# Designing a minibinder for a DUF4371 domain

The target is a DUF4371 domain-containing protein, or one domain of it, from the orchid Dendrobium catenatum. The site combines an exposed strand edge, a neighboring hydrophobic surface and a polar rim.

Target sequence: MAAETLGVILKDMDDSYFTILVDESRDVSMKEQLAIAVRYVDKLGQVIERFIGICHVSSINALALKASIEEVLAKHSLSIYRIRGQGYDGASNMRGEFNGLKALILKDNPQAFYIHCFSH

Starting binder, 90 residues: VSEDDYRLVEVQGLDEESGEIRSVELRAYFDADEGSWEVRLVDPDGDETLRVRVPNPEPDLSASQMRQLVFVAAKEVYPEIQEALRRAGQ

The two are predicted to dock like this:
């Protein structure tokens, strides 16, 4: 049952299309955590968001962040080269390390452009 | 009250020719009569070009929902977005 459900979800994603969403979560006492989700449009045209993992990072430089994301994606047989958009939330948008991450992903996948919506 | 008439969106991408990260602005307008949004590219002179319609009857989208809507629009016109990014560096 679980394997069939996962297979349906992977089919719905089409191997070429998902947006990665990365949200930095902090315990004020200790370590930074990255909450990683994918967002895609299924075959019915519905926007689906799936949380795929948390990783703990001891270093927040851009290469370490990218490696952590690749590791989480690989657990689900996903590749950074299939990303077609990226988004970072809240305070993450303002951190220089996430600007470096954005650039590293764009260099590997120029179609993974970054989208920021301003308040109105 | 033009700010209330649209949502402002920034798209950043790699200019493949220069290797630089560049930005273009998009504006998203809700069209209640059609139950859809229209996403428009803003050129450096402030003129709106390129119009992409995305069906979505909800007039009040969260930032996350707006990002997804714009992603759908931009994917349909990726070559035009890429050209706009290139021109922004010239």
């Amino acid at each position: 049952m679980a394997a069939e459900t996962l297979g349906v979800i992977l089919k719905d994603m089409d191997d070429s299309y998902f947006t990665i969403l990365v949200d930095e979560s902090r315990d004020v006492s200790m370590k930074e955590q990255l909450a990683i989700a994918v967002r895609y449009v299924d075959k019915l045209g519905q926007v689906i968001e799936r949380f795929i993992g948390i990783c703990h990072v001891s270093s927040i430089n851009a290469l370490a962040l990218k490696a952590s994301i690749e590791e989480v994606l690989a657990k689900h047989s996903l590749s950074i080269y299939r990303i077609r958009g990226q988004g970072y939330d809240g305070a993450s948008n303002m951190r220089g390390e996430f600007n470096g991450l954005k650039a590293l992903i764009l260099k590997d996948n120029p179609q993974a452009f970054y989208i920021h919506c301003f308040s109105h | 009250v033009s700010e209330d008439d649209y949502r402002l969106v920034e798209v950043q991408g790699l200019d493949e020719e220069s290797g630089e990260i560049r930005s273009v602005e998009l504006r998203a307008y809700f069209d209640a009569d059609e139950g859809s949004w229209e996403v428009r590219l803003v050129d450096p002179d402030g003129d709106e070009t390129l119009r992409v319609r995305v069906p979505n009857p909800e007039p009040d989208l969260s930032a996350s929902q707006m990002r997804q809507l714009v992603f759908v629009a931009a994917k349909e016109v990726y070559p035009e977005i890429q050209e706009a990014l290139r021109r922004a560096g010239q």

The binder's first strand pairs with target residues Tyr114 to Phe118, while its helix lies across Phe113 and Ile115. All structures and outcomes here are predictions, with no affinity measurements behind them.

Each candidate is made from, and compared with, the best design so far: the working design. Swapped residues belong to the binder, and their contact partners to the target.

## Candidate 1

Problem: Strand residue Glu10 pairs with His116 and touches Phe118. In the helix, Arg67 contacts Ile115 and Cys117, and Val72 grazes Val41. Is binding impaired by E10D, R67M and V72I?

Solution: No, it is predicted to be preserved, and the working design stays. Asp10 keeps both contacts, Met67 retains Ile115, and Ile72 remains peripheral. Backbone pairing probably explains the tolerance for a shorter acid.

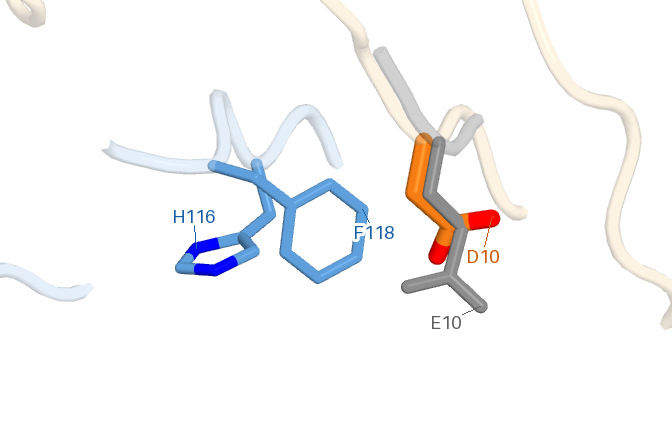
E10D beside target His116 and Phe118, with the old side chain gray, the new one orange and target residues blue. These views use one predicted model apiece and draw its polar contacts as dashes; the text goes by what most predictions agree on, which may be fewer bonds.

## Candidate 2

Problem: Gln12 pairs with Tyr114 and hydrogen-bonds to Lys102; helix residues Val70 and Phe71 rest on Ile115 and Arg84, respectively. Do Q12I, V70M and F71N weaken binding?

Solution: Yes, severely, in the prediction, and the swaps are dropped. No reliable complex emerges. Losing a polar partner for Lys102 or a hydrophobic group at 71 could each contribute.

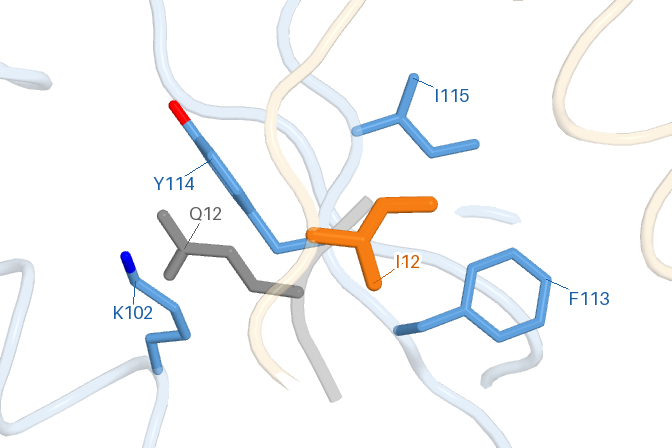
Q12I, overlaid on the earlier pose, near target Lys102 and Tyr114.

## Candidate 3

Problem: In the helix, Ser64 hydrogen-bonds to Arg39 and Lys75 lies against Tyr17. Following S64P and K75Q, how does binding compare?

Solution: The candidate is predicted to bind better and becomes the working design. Pro64 gives up the hydrogen bonds, but Gln75 contacts Arg84 and bonds to Gln111's side chain and backbone. A neutral amide plausibly suits Arg84's surroundings better than another positive charge, although neither swap is tested alone.

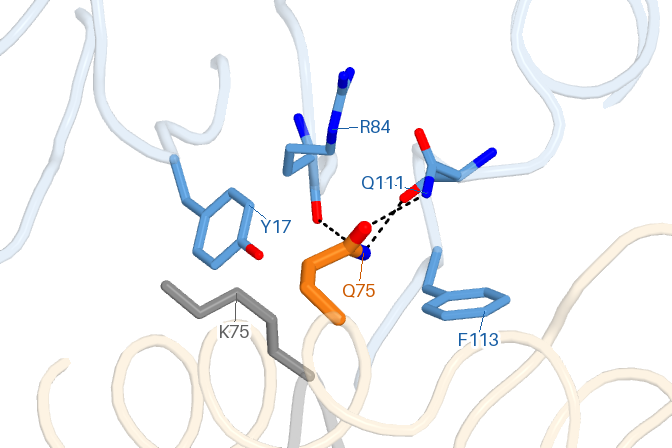
K75Q among target Tyr17, Arg84, Gln111 and Phe113.

## Candidate 4

Problem: Gln12 bonds to Lys102 and Tyr114, while helix residue Tyr78 covers Pro110, Gln111 and Phe113. Is binding impaired by Q12D and Y78A?

Solution: No, computed binding holds steady, so the working design stands. Asp12 keeps the strand pairing, forms a salt bridge with Lys102 and hydrogen-bonds to His116. Ala78 reaches only Phe113. The polar gains may offset the lost packing.

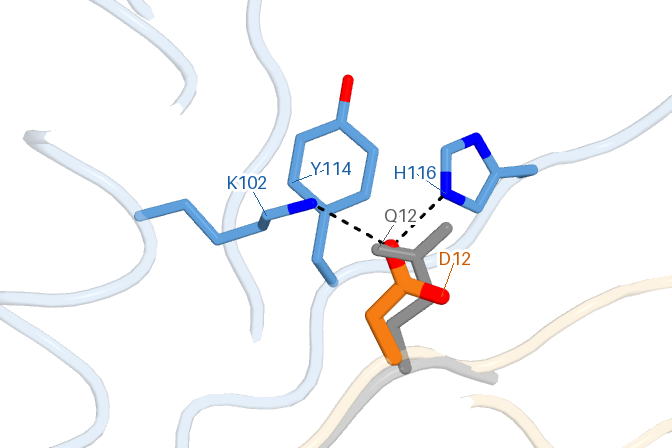
Q12D with target Lys102, Tyr114 and His116.

## Candidate 5

Problem: Loop residue Asp5 has no lasting contact, whereas Gln12 bonds to Lys102 and Gln75 to Gln111. Do D5S, Q12W and Q75T weaken binding?

Solution: Yes, the prediction is weaker, and they are discarded. Trp12 still pairs with Tyr114 but loses Lys102; the short Thr75 only brushes Arg84. Ser5 stays unengaged, so the missing side-chain hydrogen bonds are the likely cost.

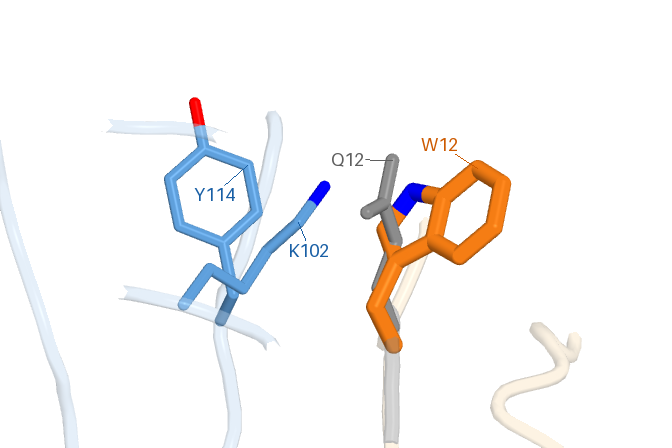
Q12W beside target Lys102 and Tyr114.

## Candidate 6

Problem: Strand residue Arg7 leans on His120, and helix residue Ile81 on Phe113. Following R7T and I81M, how does binding compare?

Solution: It is expected to be comparable, leaving the working design unchanged. Thr7 loses His120 and only skims Phe118, while Met81 maintains hydrophobic contact with Phe113. The His120 contact seems dispensable.

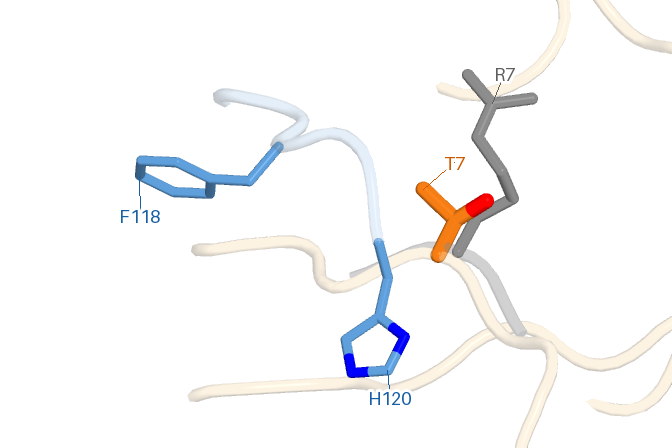
R7T near target Phe118 and His120.

## Candidate 7

Problem: Arg7 touches His120, and Pro64 hardly reaches Arg39. Is binding impaired by R7L and P64D?

Solution: No, modelled binding is similar, and neither swap is kept. Leu7 still meets His120, and Asp64 forms a salt bridge with Arg39. Charge pairs at an interface's edge compete with water, which may explain why this one brings no evident gain.

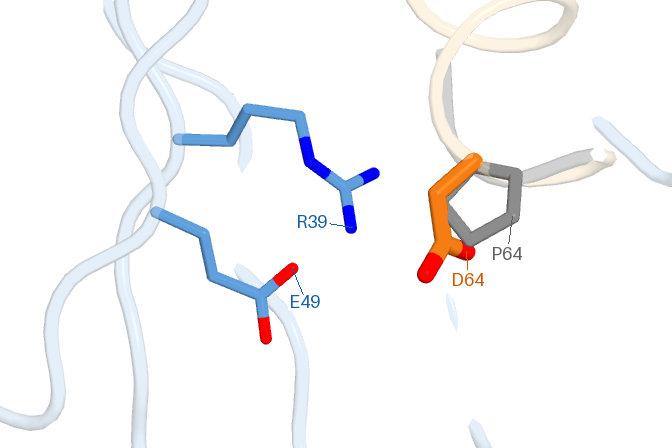
P64D with target Arg39 and Glu49.

## Candidate 8

Problem: Helix residues Ala74 and Tyr78 share Phe113, with Tyr78 also covering Pro110 and Gln111. Do A74L and Y78N weaken binding?

Solution: Yes, predicted binding falls sharply, and the pair is dropped. The binder has no dependable placement. Leucine might crowd the site, or polar asparagine might suit Phe113 poorly; this candidate cannot separate the two.

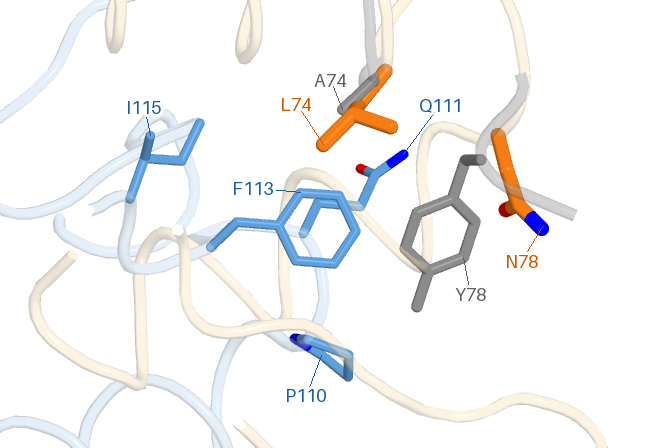
Y78N and A74L, overlaid on the earlier pose, near target Pro110, Gln111 and Phe113.

## Candidate 9

Problem: Strand residue Val9 lightly touches Ile115 through Phe118, while Gln75 contacts Arg84 and bonds to Gln111. Following V9T and Q75L, how does binding compare?

Solution: It is predicted to be far worse, so the working design stays. With no trustworthy pose, the cause is uncertain, but leucine cannot replace the amide's hydrogen bonds, and threonine may bury an unpaired hydroxyl.

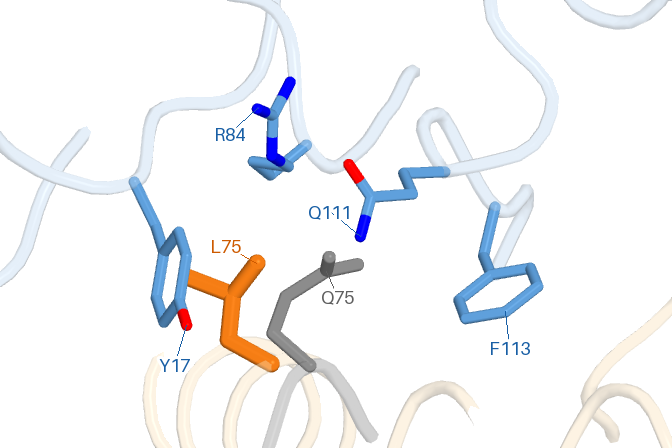
Q75L, overlaid on the earlier pose, near target Tyr17, Arg84 and Gln111.

## Candidate 10

Problem: Loop residue Tyr6 bonds to His120 through the backbone, and Leu8 pairs with and rests on Phe118. Is binding impaired by Y6F and L8W?

Solution: No, it is preserved in the model, and the working design remains. Trp8 retains both interactions, while Phe6 only grazes His120 and binder Arg7 loses it. Position 8 appears to matter chiefly for its backbone.

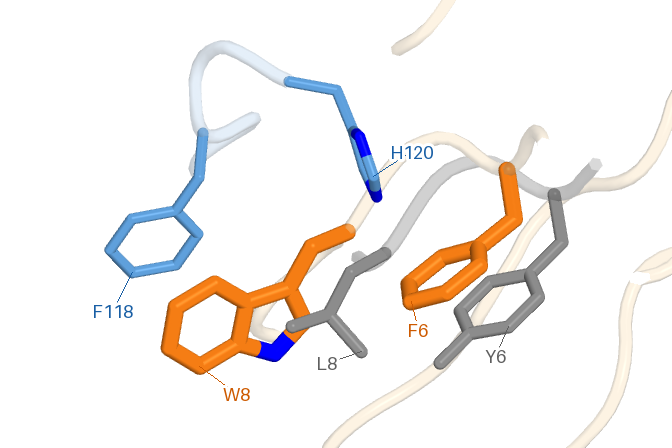
L8W and Y6F beside target Phe118 and His120.

## Candidate 11

Problem: Asp5 has no stable partner, Ala74 touches Phe113, and Tyr78 spans Pro110, Gln111 and Phe113. Do D5N, A74W and Y78E weaken binding?

Solution: Yes, computed binding declines, and none is retained. Trp74 still meets Phe113, but Glu78 trades its packing for hydrogen bonding to Gln111. Binder Gln75 loses Arg84 and the Gln111 backbone. Bulk at 74 and charge at 78 may both disturb this patch.

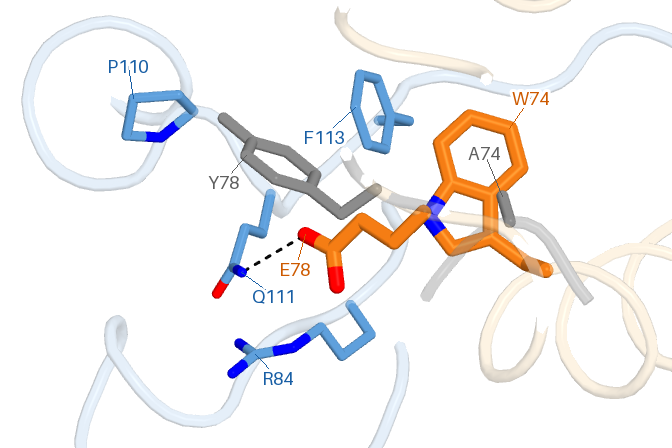
Y78E and A74W among target Arg84, Pro110, Gln111 and Phe113.

## Candidate 12

Problem: Leu8 pairs with Phe118, Phe71 now lies on Gly85 and Ile115, and Ala74 touches Phe113. Following L8E, F71L and A74L, how does binding compare?

Solution: The candidate is predicted to bind better and becomes the working design. Glu8 keeps the pairing, Leu71 adds Arg84 and Phe113, and Leu74 sits on Phe113, though binder Gln75 loses its bond to the Gln111 backbone. The two leucines may fit this hydrophobic surface well together. A74L also appears in candidate 8, so its neighbors probably matter.

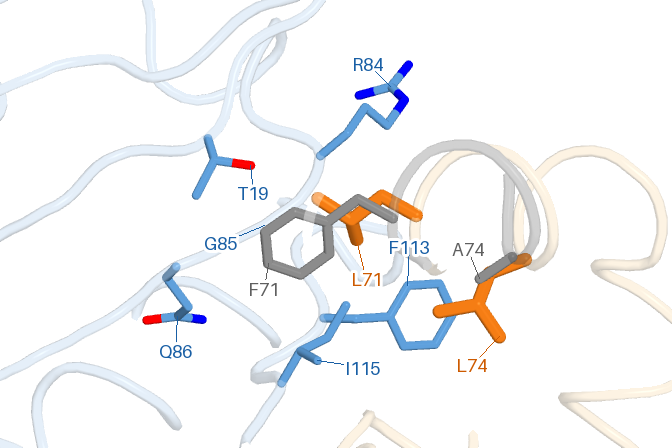
F71L and A74L with target Arg84, Gly85, Phe113 and Ile115.

## Candidate 13

Problem: Strand residue Gly13 sits in slight contact with Leu106 and Phe113, and loop residue Glu16 touches Pro110. Is binding impaired by G13W and E16L?

Solution: Yes, greatly, according to the prediction, and both are dropped. No convincing complex forms. Tryptophan may simply not fit where glycine sits, though Leu16 could share the blame.

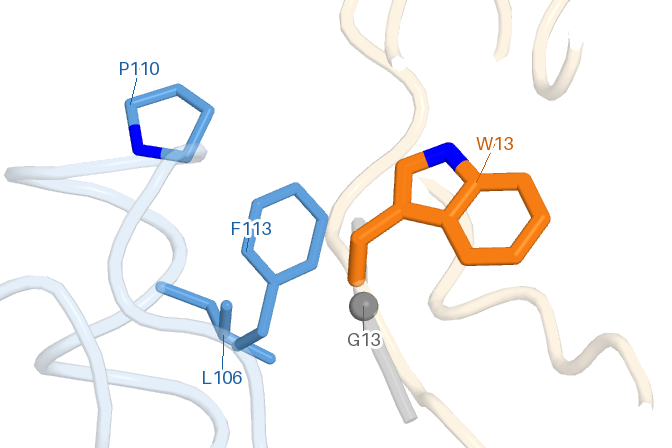
G13W, overlaid on the earlier pose, near target Leu106, Pro110 and Phe113.

## Candidate 14

Problem: In the helix, Gln68 hydrogen-bonds to Thr19 and contacts Arg39, Val41 and Val47. Gln75 rests on Arg84, and Leu85 brushes Phe113. Do Q68E, Q75Y and L85V weaken binding?

Solution: Yes, expected binding is much weaker, and the swaps are discarded. The pose is too uncertain to interpret. Possible causes include burying a charge that lacks glutamine's hydrogen-bond donor at 68, or crowding at 75.

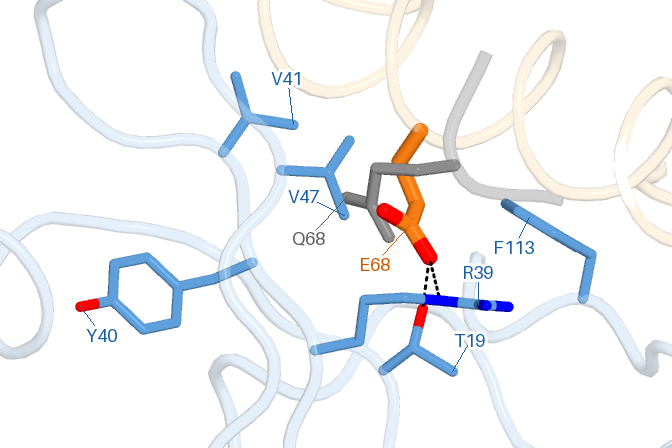
Q68E, overlaid on the earlier pose, near target Thr19, Arg39, Val41 and Val47.

## Candidate 15

Problem: Pro64 skims Arg39 and Glu49, and Gln75 contacts Arg84. Following P64D and Q75L, how does binding compare?

Solution: It is predicted to be worse, so the working design stands. Asp64 again bridges to Arg39, and Leu75 touches Tyr17, Arg84 and Gln111, while binder Leu71 loses Phe113. Since P64D is tolerated in candidate 7, suspicion falls on placing leucine in this polar spot.

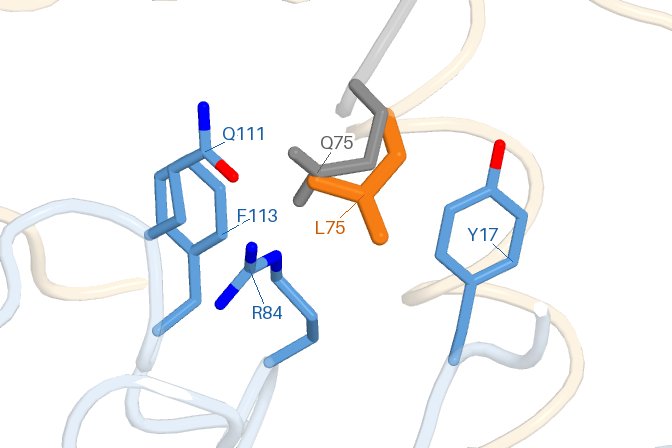
Q75L among target Tyr17, Arg84, Gln111 and Phe113.

## Candidate 16

Problem: Val9 lightly touches Ile115 through Phe118, and helix residue Gln65 just reaches Val47. Is binding impaired by V9G and Q65Y?

Solution: Not at all; predicted binding is enhanced, and both swaps are kept. Tyr65 lies against Gln46 and Val47, hydrogen-bonding to Gln46 and the Val47 backbone. Gly9 makes little contact, but binder Val11 gains Ile115, and binder Arg67 bonds to the Cys117 backbone. Tyrosine likely extends the interface, while glycine may let its neighbors settle closer.

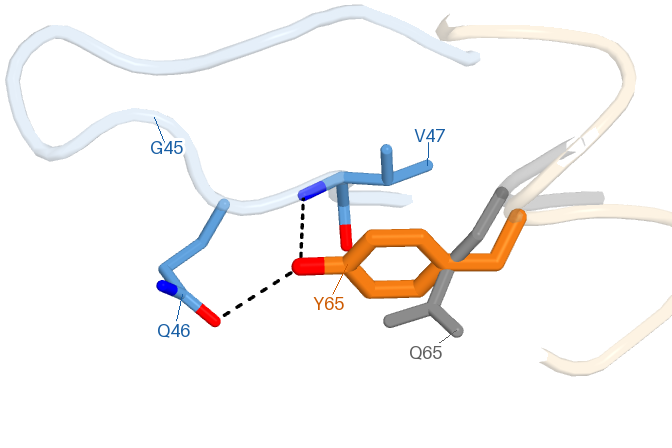
Q65Y beside target Gly45, Gln46 and Val47.

## What the target wants

Candidate 16 is the best overall, carrying L8E, V9G, S64P, Q65Y, F71L, A74L and K75Q. It is predicted to bind far better than the starting design, with a confidently modelled interface.

Final sequence: VSEDDYREGEVQGLDEESGEIRSVELRAYFDADEGSWEVRLVDPDGDETLRVRVPNPEPDLSAPYMRQLVLVALQEVYPEIQEALRRAGQ

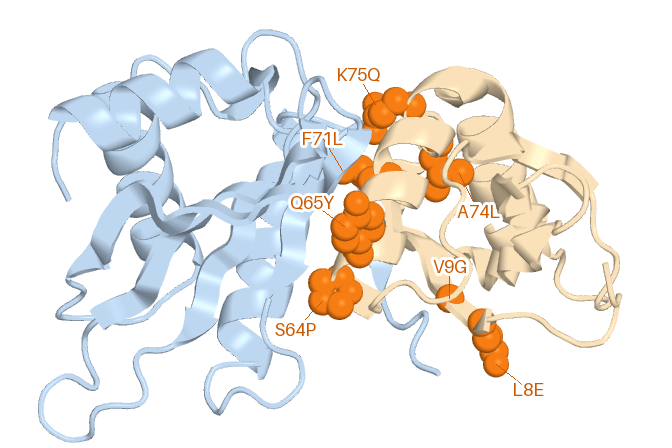
The final complex, with the target pale blue, the binder pale orange and side chains that differ from the start as orange spheres.

The predictions favor a binder strand whose positions 8, 10 and 12 pair with target Phe118, His116 and Tyr114. Side chains can vary at 8 and 10, while 12 does best with a polar or acidic partner for Lys102. Glycine suits 9 and 13.

Over target Phe113 and Ile115, they favor hydrophobic packing from binder Val11, Leu71, Leu74, Tyr78 and Ile81. Around that core, binder Tyr65 engages Gln46 and Val47, Gln68 bonds to Thr19 and Arg39, and Gln75 bonds to the backbones of Arg84 and Gln111.

Because the swaps come in groups, individual effects remain inferences. Still, the predictions argue against hydrophobic residues at 12, tryptophan at 13, asparagine at 71, asparagine or glutamate at 78, and replacing the glutamines at 68 and, most consistently, 75.